# An antibody Fv against a bacterial glyoxalase

A lysine on a surface loop was the most distinctive residue of the site, where aromatic and polar side chains from both antibody chains converged. The target was a glyoxalase from Gammaproteobacteria, and the binder a 226-residue Fv. All structures and the effects of all sequence changes were computed predictions, not measurements.

Target sequence: MYSKFHLAFKVPCLNKAKKFYCEVLGCDEGRSESGWTDINFFGNELTLHEFPQLKKSKLGSTKFVDMCDIPVPHFGVHLEQDDFDTIKKRVEVNEAKVLLKPFIRFEGRAPEQETMFLCDPFDNIIEFKTMRNPESLWDKKS

Starting design: VH: QVQLVQSGAEVKKPGASVKVSCKAFGYTFTRSYIHWVRQAPGQGLEWVGWINAYDGDTNYAQKFQGRVTMTRDTSISTAYMELSRLRSDDTAVYYCARQEAESNAFDIWGQGTMVTVSS VL: DIQMTQSPSSVSASVGDRVTIACRASESIFFFLNWYQQRPGKAPQLLIYAASKLESGVPSRFSGSGSGTDFTLTINSLQPEDFATYYCQQGAGYRDTFGGGTKLEIK

Predicted complex (target, then binder):
Amino acid sequence: MYSKFHLAFKVPCLNKAKKFYCEVLGCDEGRSESGWTDINFFGNELTLHEFPQLKKSKLGSTKFVDMCDIPVPHFGVHLEQDDFDTIKKRVEVNEAKVLLKPFIRFEGRAPEQETMFLCDPFDNIIEFKTMRNPESLWDKKS
Amino acid sequence: QVQLVQSGAEVKKPGASVKVSCKAFGYTFTRSYIHWVRQAPGQGLEWVGWINAYDGDTNYAQKFQGRVTMTRDTSISTAYMELSRLRSDDTAVYYCARQEAESNAFDIWGQGTMVTVSS
Amino acid sequence: DIQMTQSPSSVSASVGDRVTIACRASESIFFFLNWYQQRPGKAPQLLIYAASKLESGVPSRFSGSGSGTDFTLTINSLQPEDFATYYCQQGAGYRDTFGGGTKLEIK
Repeated sequence: MYSKFHLAFKVPCLNKAKKFYCEVLGCDEGRSESGWTDINFFGNELTLHEFPQLKKSKLGSTKFVDMCDIPVPHFGVHLEQDDFDTIKKRVEVNEAKVLLKPFIRFEGRAPEQETMFLCDPFDNIIEFKTMRNPESLWDKKS
Repeated sequence: QVQLVQSGAEVKKPGASVKVSCKAFGYTFTRSYIHWVRQAPGQGLEWVGWINAYDGDTNYAQKFQGRVTMTRDTSISTAYMELSRLRSDDTAVYYCARQEAESNAFDIWGQGTMVTVSS
Repeated sequence: DIQMTQSPSSVSASVGDRVTIACRASESIFFFLNWYQQRPGKAPQLLIYAASKLESGVPSRFSGSGSGTDFTLTINSLQPEDFATYYCQQGAGYRDTFGGGTKLEIK
């Protein structure tokens, strides 16, 4: 059994959050109470706590990675190609806010991947990516 | 050198169609989005749409929905924009521009193609 | 769609002046704001990307600032070759949009 990633953060409105994560992204909801909910985020545990006083998410500093300005902090997941393609369709159909449209990174090299960056309704930044060769995730430069 | 080279000027009558080409040189064409931007005489820049050269996906500005079609031919590294049912207010210079896939800026622009629509 | 409001629409200034041009987005675009310079009869050219980063070959008298919804382009010590029209453009949405432009005229 592999360890699962867990992330928790505050959102100003759980109903808007559920609409995004469950309806736009298609994630299933797990346990829920008044004031918080668990989201099955592609097999990982995402817990959202409602804090109505929260105005908006703060962007982290931009870190220039390779030839792209990648906003930090962000969270995300590596998907199989079919699941990545499903997210692309859902994002387009629901007109979600997309910060960086799908693009290929490291083309022709071992870490070749397709990636995209988008926002939830509170400007939390999410990266989805799919690697051509998933086995190379931890390879040193090749 | 990296550049985008567009087809030559066109003169069309109202109701006709025009197809402008944009050929890419010096970089991997499929790693980019090609945007089309027009500029009527004395006016500002108006975004028309983009095509993802990798998979051919497109997105158009609302005012052009139903009148514009963007395509590409990866074998010759060329993007195309076709605008139909032309009217006099479509008279403009049409630019193509590269958005490299790892960036959202338009770093390379074609020279522009003047399309004149007159009766 | 994300609307970009650019001001002023034109400005007249002397060589050596400091000029500031503003651009406002209808919703947050983080730092995904680009500036372009267009000289008469020429295609636009990228000037600043990611709100504040100068494109290669751009003189250091140009600077960009801002994040979220409010952005500025500043030209320090205006030169005769800076006579041009300047456009902002947002690249955060699925559909891109330009500001209306600012024509800079040298007195």

Numbering runs sequentially along each chain and follows no antibody scheme. Binder residues are marked heavy or light.

In the starting model, that lysine, target K101, lay against heavy Y33, heavy W50 and light Y94, hydrogen-bonded to heavy Q99 and formed a salt bridge with light D96. The light chain also covered target K97 and L99, while the heavy chain reached target F103, I104 and E107. A script chose the swaps, and each candidate was built on and compared with the working design, the best one up to that point.

## CDR-H1 at the loop lysine

Heavy Y33S was predicted to weaken the interaction with the target greatly. The tyrosine had laid its ring against target K101 and hydrogen-bonded to the backbone of target P102. With serine, the Fv could not be placed reliably on the target, so no new contacts could be read. Serine was probably too short for either role, and the tyrosine stayed.

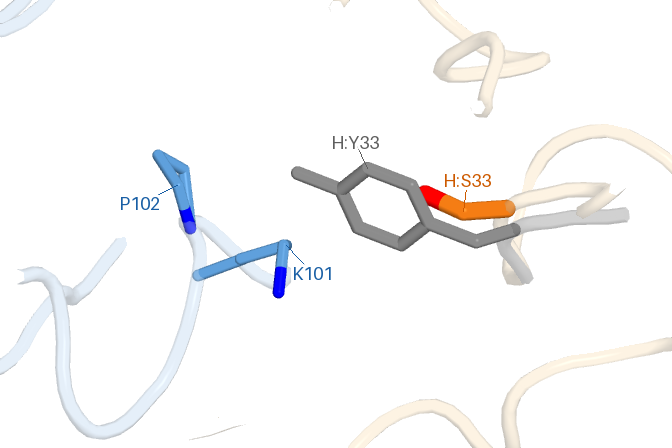
Heavy Y33S beside target K101 and P102, with the old side chain in gray, the new one in orange and target residues in blue. The close-ups each come from a single predicted structure, whose polar contacts are dashed; some don't hold up in repeat predictions, and the text doesn't count them.

## Light-chain loops around target K97 and L99

Given light A92I, the candidate was expected to surpass the working design in binding. The alanine, in CDR-L3, had only grazed target V98 and L99, whereas isoleucine packed against target K97 and L99. Elsewhere, heavy N104 gained a hydrogen bond to the backbone of target L99, and light F32 lost contact with target L100. The larger aliphatic group plausibly filled spare room between the leucine and the hydrocarbon stem of the lysine. The swap was carried forward.

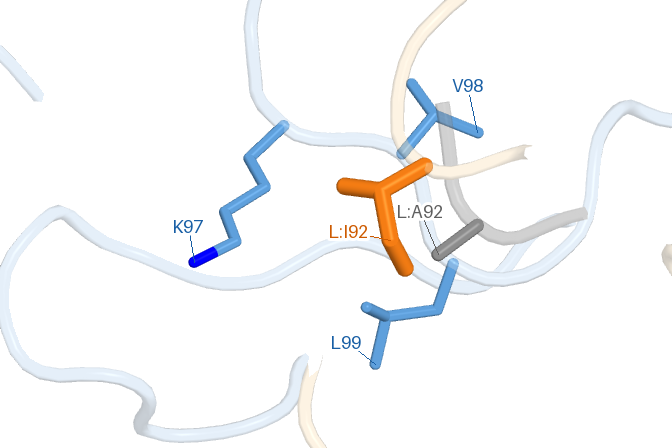
Light A92I with target K97, V98 and L99.

Predicted binding strength for light F32M seemed about level with the working design. Phenylalanine and methionine at this CDR-L1 position both rested on target L99, suggesting that a flexible hydrophobic chain could stand in for the ring. The phenylalanine was retained.

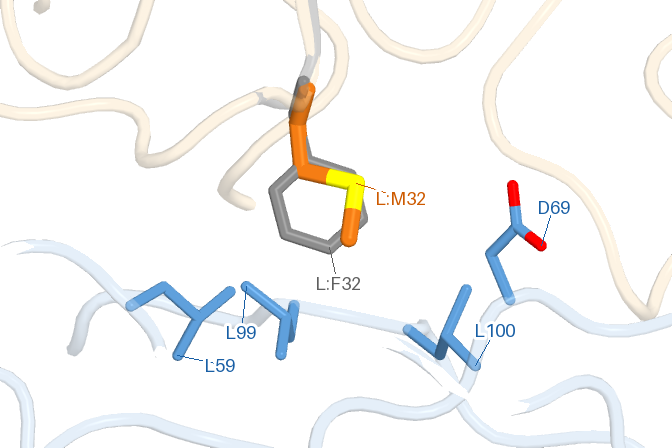
Light F32M among target L59, D69, L99 and L100.

Under light F30I, the modelled interface became stronger. The phenylalanine, also in CDR-L1, had touched target L59, L99, C119 and D123, of which isoleucine kept L59 and D123. Around it, light S28 gained a hydrogen bond to target D123, light I92 a backbone-to-backbone hydrogen bond with target V98, and light Y94 a contact with target E95. Heavy D55 and D57 no longer lay close to the like charges of target E114 and E92, although heavy N104 lost its hydrogen bond. Since the side chain itself touched less, the gain may have come from a smaller residue letting the Fv settle differently. The swap joined light A92I in the working design.

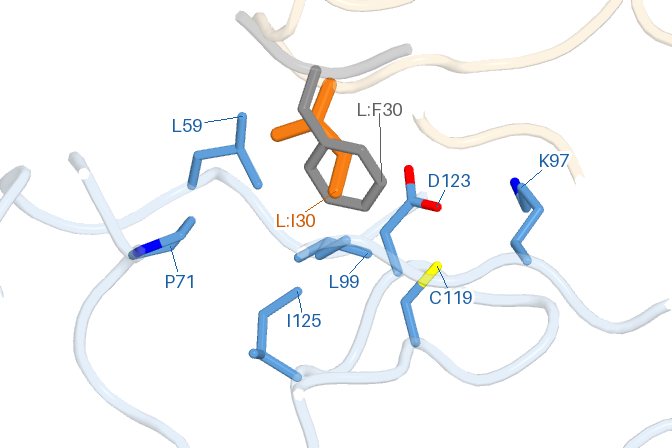
Light F30I with target L59, L99, C119, D123 and their neighbors.

The computed verdict on light I92L was reduced binding. Leucine packed against target K97, V98 and L99, but the backbone hydrogen bond with target V98 passed to light G93. Light E27 lost its salt bridge to target K97, and light Y94 exchanged target E95 for V98 and K101. Because these side chains are isomers, shape was the likely cause: branching next to the backbone may have held the loop in a better position. Isoleucine stayed.

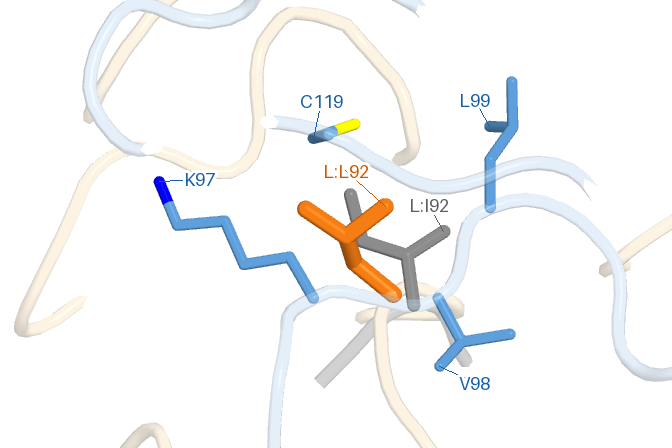
Light I92L with target K97, V98, L99 and C119.

Light S28D weakened the predicted interaction. The CDR-L1 serine had hydrogen-bonded to target D123, and aspartate put a negative charge beside that same carboxylate. It kept the backbone hydrogen bond to target K97 and gained a salt bridge with target K56, while light F31 and F32 both came away from target P71. Repulsion and lost packing apparently outweighed the new ion pair, and the swap was dropped.

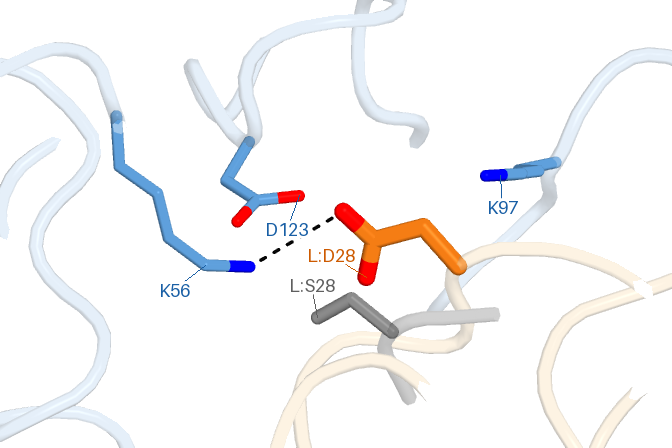
Light S28D with target K56, K97 and D123.

## CDR-H3 and CDR-L3

With heavy E102N, the candidate was expected to roughly equal the working design in binding. The CDR-H3 glutamate had lain against target F103; asparagine did likewise and also reached target C68. The negative charge therefore seemed dispensable, but the added contact brought no evident benefit, and glutamate was kept.

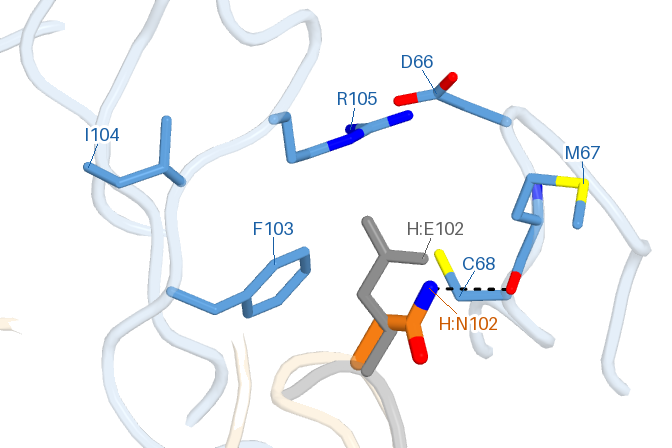
Heavy E102N near target D66, C68, F103 and R105.

Computed binding strength for light R95L appeared lower than for the working design. The CDR-L3 arginine had formed a salt bridge with target E95, whereas leucine found no lasting partner. Light F32 also lost contact with target P71. A shorter, nonpolar side chain presumably had little to offer this acidic spot, and arginine remained.

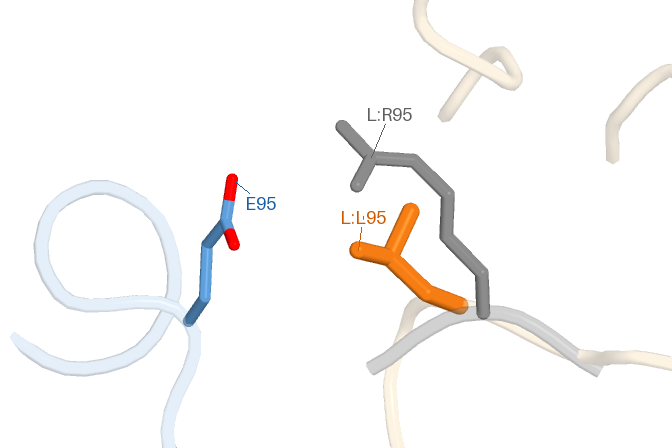
Light R95L with target E95.

Under light I92Y, the interface was predicted to become much weaker. Tyrosine still met target K97 and L99 and extended to target C119, but the backbone hydrogen bond with target V98 disappeared. So did the packing of light F31 and F32 on target P71 and the salt bridge from heavy R31 to target E107. New contacts from heavy Y33, Y54 and D55 to target P102, E112 and K88, respectively, did not compensate. Such distant changes suggested that the ring was too bulky and shifted the whole Fv. The swap was discarded.

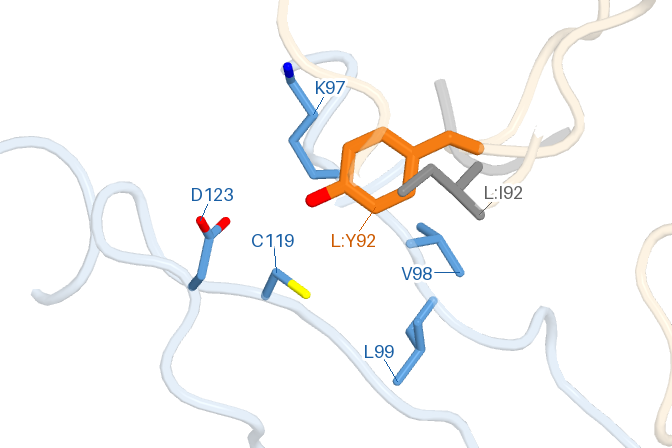
Light I92Y with target K97, V98, L99, C119 and D123.

For heavy N104P, the predicted verdict was essentially unchanged binding. In the working design this CDR-H3 asparagine only brushed target L99, and proline made no persistent contact. Heavy D55 came near the like charge of target E114 without apparent cost. The asparagine seemed to contribute little directly, but it was left in place.

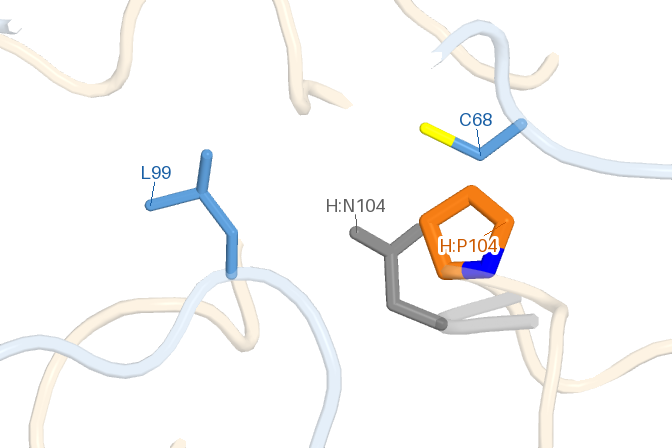
Heavy N104P with target C68 and L99.

Light G91L left the modelled interaction much as it was. Glycine and leucine at this CDR-L3 position both made only glancing contact with target V98 and K101, while heavy N104 regained its hydrogen bond to the backbone of target L99. The added hydrophobic bulk probably gained nothing because little of it was buried against the target. Glycine was retained.

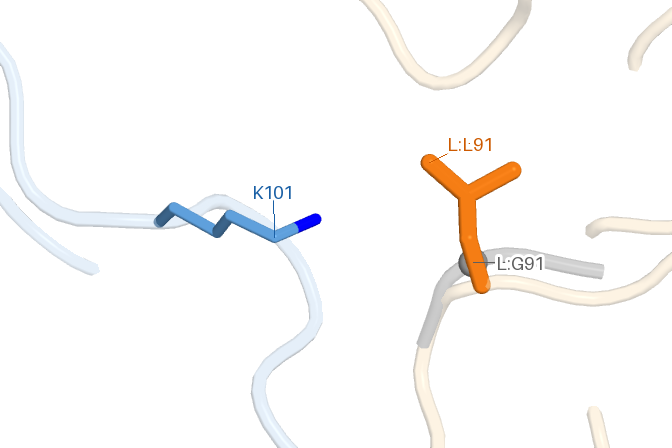
Light G91L with target K101.

Given light I92W, the candidate was expected to fall far short of the working design in binding. Like tyrosine, tryptophan touched target K97, L99 and C119, gave up the backbone hydrogen bond with target V98, and cost light F31 and F32 their contact with target P71. Light G93 took over the backbone bond, but light S28 lost its bond to target D123, and heavy D55 and D57 approached target E114 and E92. The variants at light 92 together implied a space that alanine underfilled, aromatic rings overfilled and leucine fitted less well than isoleucine, which again stayed.

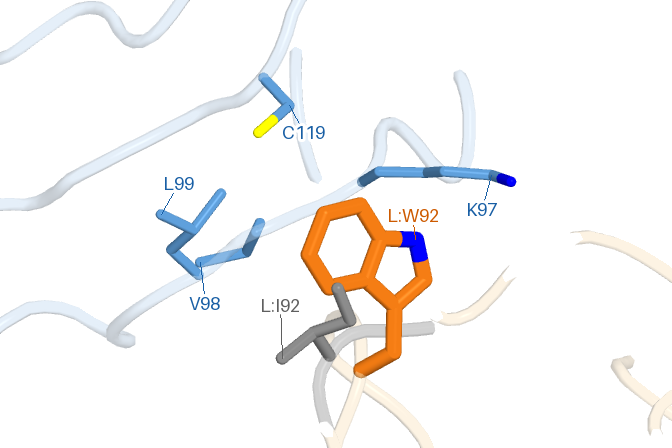
Light I92W with target K97, V98, L99 and C119.

## The heavy chain along target L99 to P102

Predicted binding strength for heavy Y33L seemed lower than for the working design. Leucine preserved the packing against target K101 but could not hydrogen-bond to the backbone of target P102, and heavy Q99 lost its bond to the lysine. New hydrogen bonds linked heavy N104 to the target L99 backbone and the light G91 backbone to target K101, while heavy D55 neared target E114. The penalty was milder than serine's had been on the starting design, consistent with both the ring's packing and the hydroxyl contributing. Tyrosine was kept.

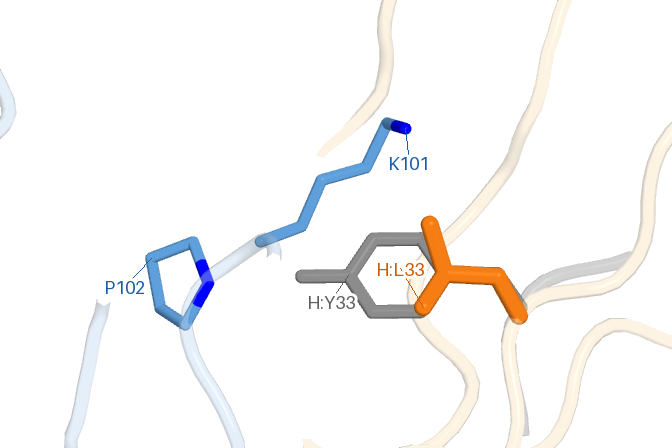
Heavy Y33L with target K101 and P102.

Under heavy N104Y, the computed interface became far weaker. The asparagine had made only marginal contact with target L99, and the tyrosine candidate gave no dependable binding arrangement, so contacts could not explain the loss. As proline had been tolerated, lack of room for a large ring was more likely than any need for asparagine. The swap was rejected.

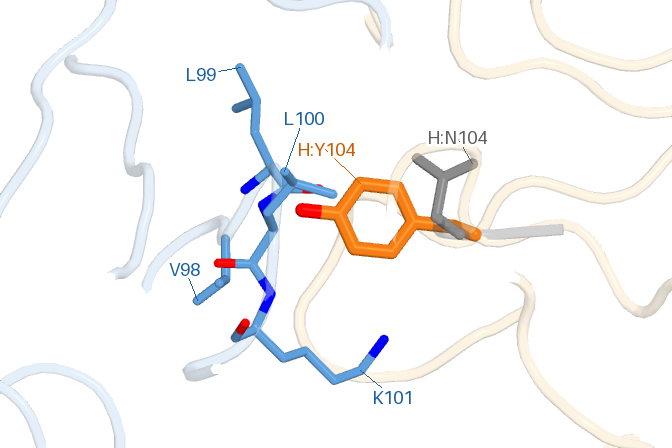
Heavy N104Y, laid onto the working design's pose, with target V98, L99, L100 and K101.

## The flank from target F64 to P71

The modelled verdict on light F31H was about the same binding. The CDR-L1 phenylalanine had rested on target P71; histidine met target F64 instead, and light F32 also left the proline. One ring contact may have replaced another, and losing target P71 evidently did not always carry a penalty. Phenylalanine remained.

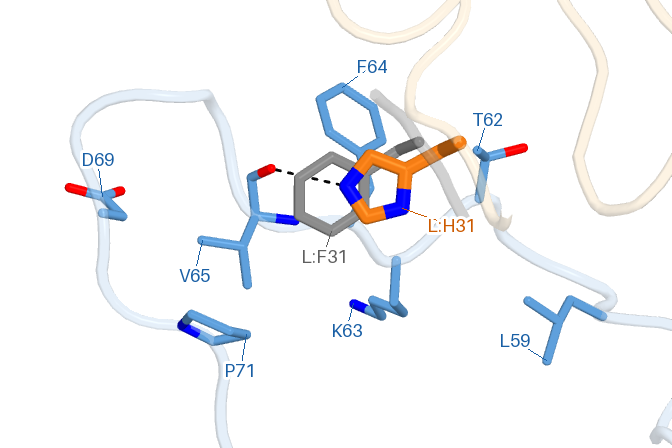
Light F31H with target T62, F64, P71 and surrounding residues.

Heavy E100Y was predicted to leave the interaction largely unaltered. The CDR-H3 glutamate had scarcely reached target M67, and tyrosine formed no stable contact. Heavy E102 gained packing against target C68, and light I30 against target C119, with no evident effect. The position appeared too peripheral for a ring to help, and the swap was not adopted.

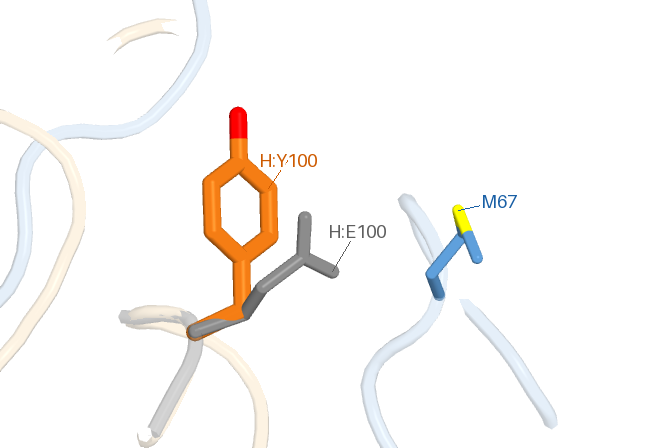
Heavy E100Y with target M67.

## The whole interface

The best design overall carried light F30I/A92I and an unchanged heavy chain. It was predicted to bind far better than the starting design, although confidence in its modelled interface was only moderate.

Final design: VH: QVQLVQSGAEVKKPGASVKVSCKAFGYTFTRSYIHWVRQAPGQGLEWVGWINAYDGDTNYAQKFQGRVTMTRDTSISTAYMELSRLRSDDTAVYYCARQEAESNAFDIWGQGTMVTVSS VL: DIQMTQSPSSVSASVGDRVTIACRASESIIFFLNWYQQRPGKAPQLLIYAASKLESGVPSRFSGSGSGTDFTLTINSLQPEDFATYYCQQGIGYRDTFGGGTKLEIK

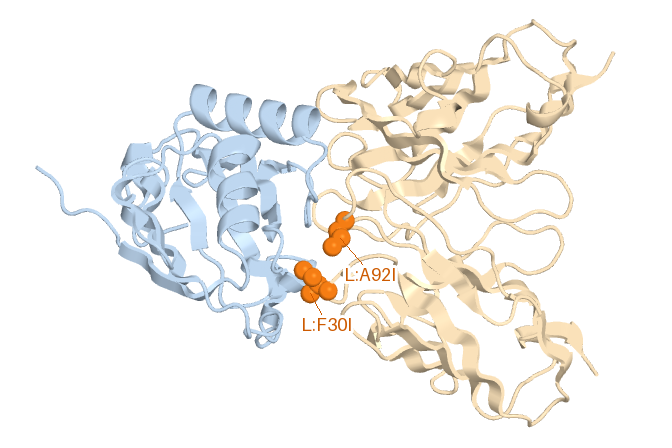
The final complex, with the target in pale blue, the binder in pale orange and the light F30I/A92I side chains as orange spheres.

The predictions favored a binder fitted closely to the target loop from K97 to P102. At light 92 they preferred isoleucine, packed against target K97 and L99 with its backbone bonded to target V98. At light 30 they preferred isoleucine to phenylalanine, beside target L59 and D123. At heavy 33 they favored tyrosine, which both lay against target K101 and bonded to the backbone of target P102. Around this core, they favored a neutral hydrogen-bond donor at light 28, facing target D123, and a positive side chain at light 95, facing target E95.

The predictions argued against leucine or large aromatics at light 92, tyrosine at heavy 104, serine or leucine at heavy 33, an acid at light 28 and a nonpolar replacement at light 95. Light 31, 32 and 91 and heavy 100 and 102 each tolerated the one swap tested, as heavy 104 tolerated proline, but none of these improved predicted binding.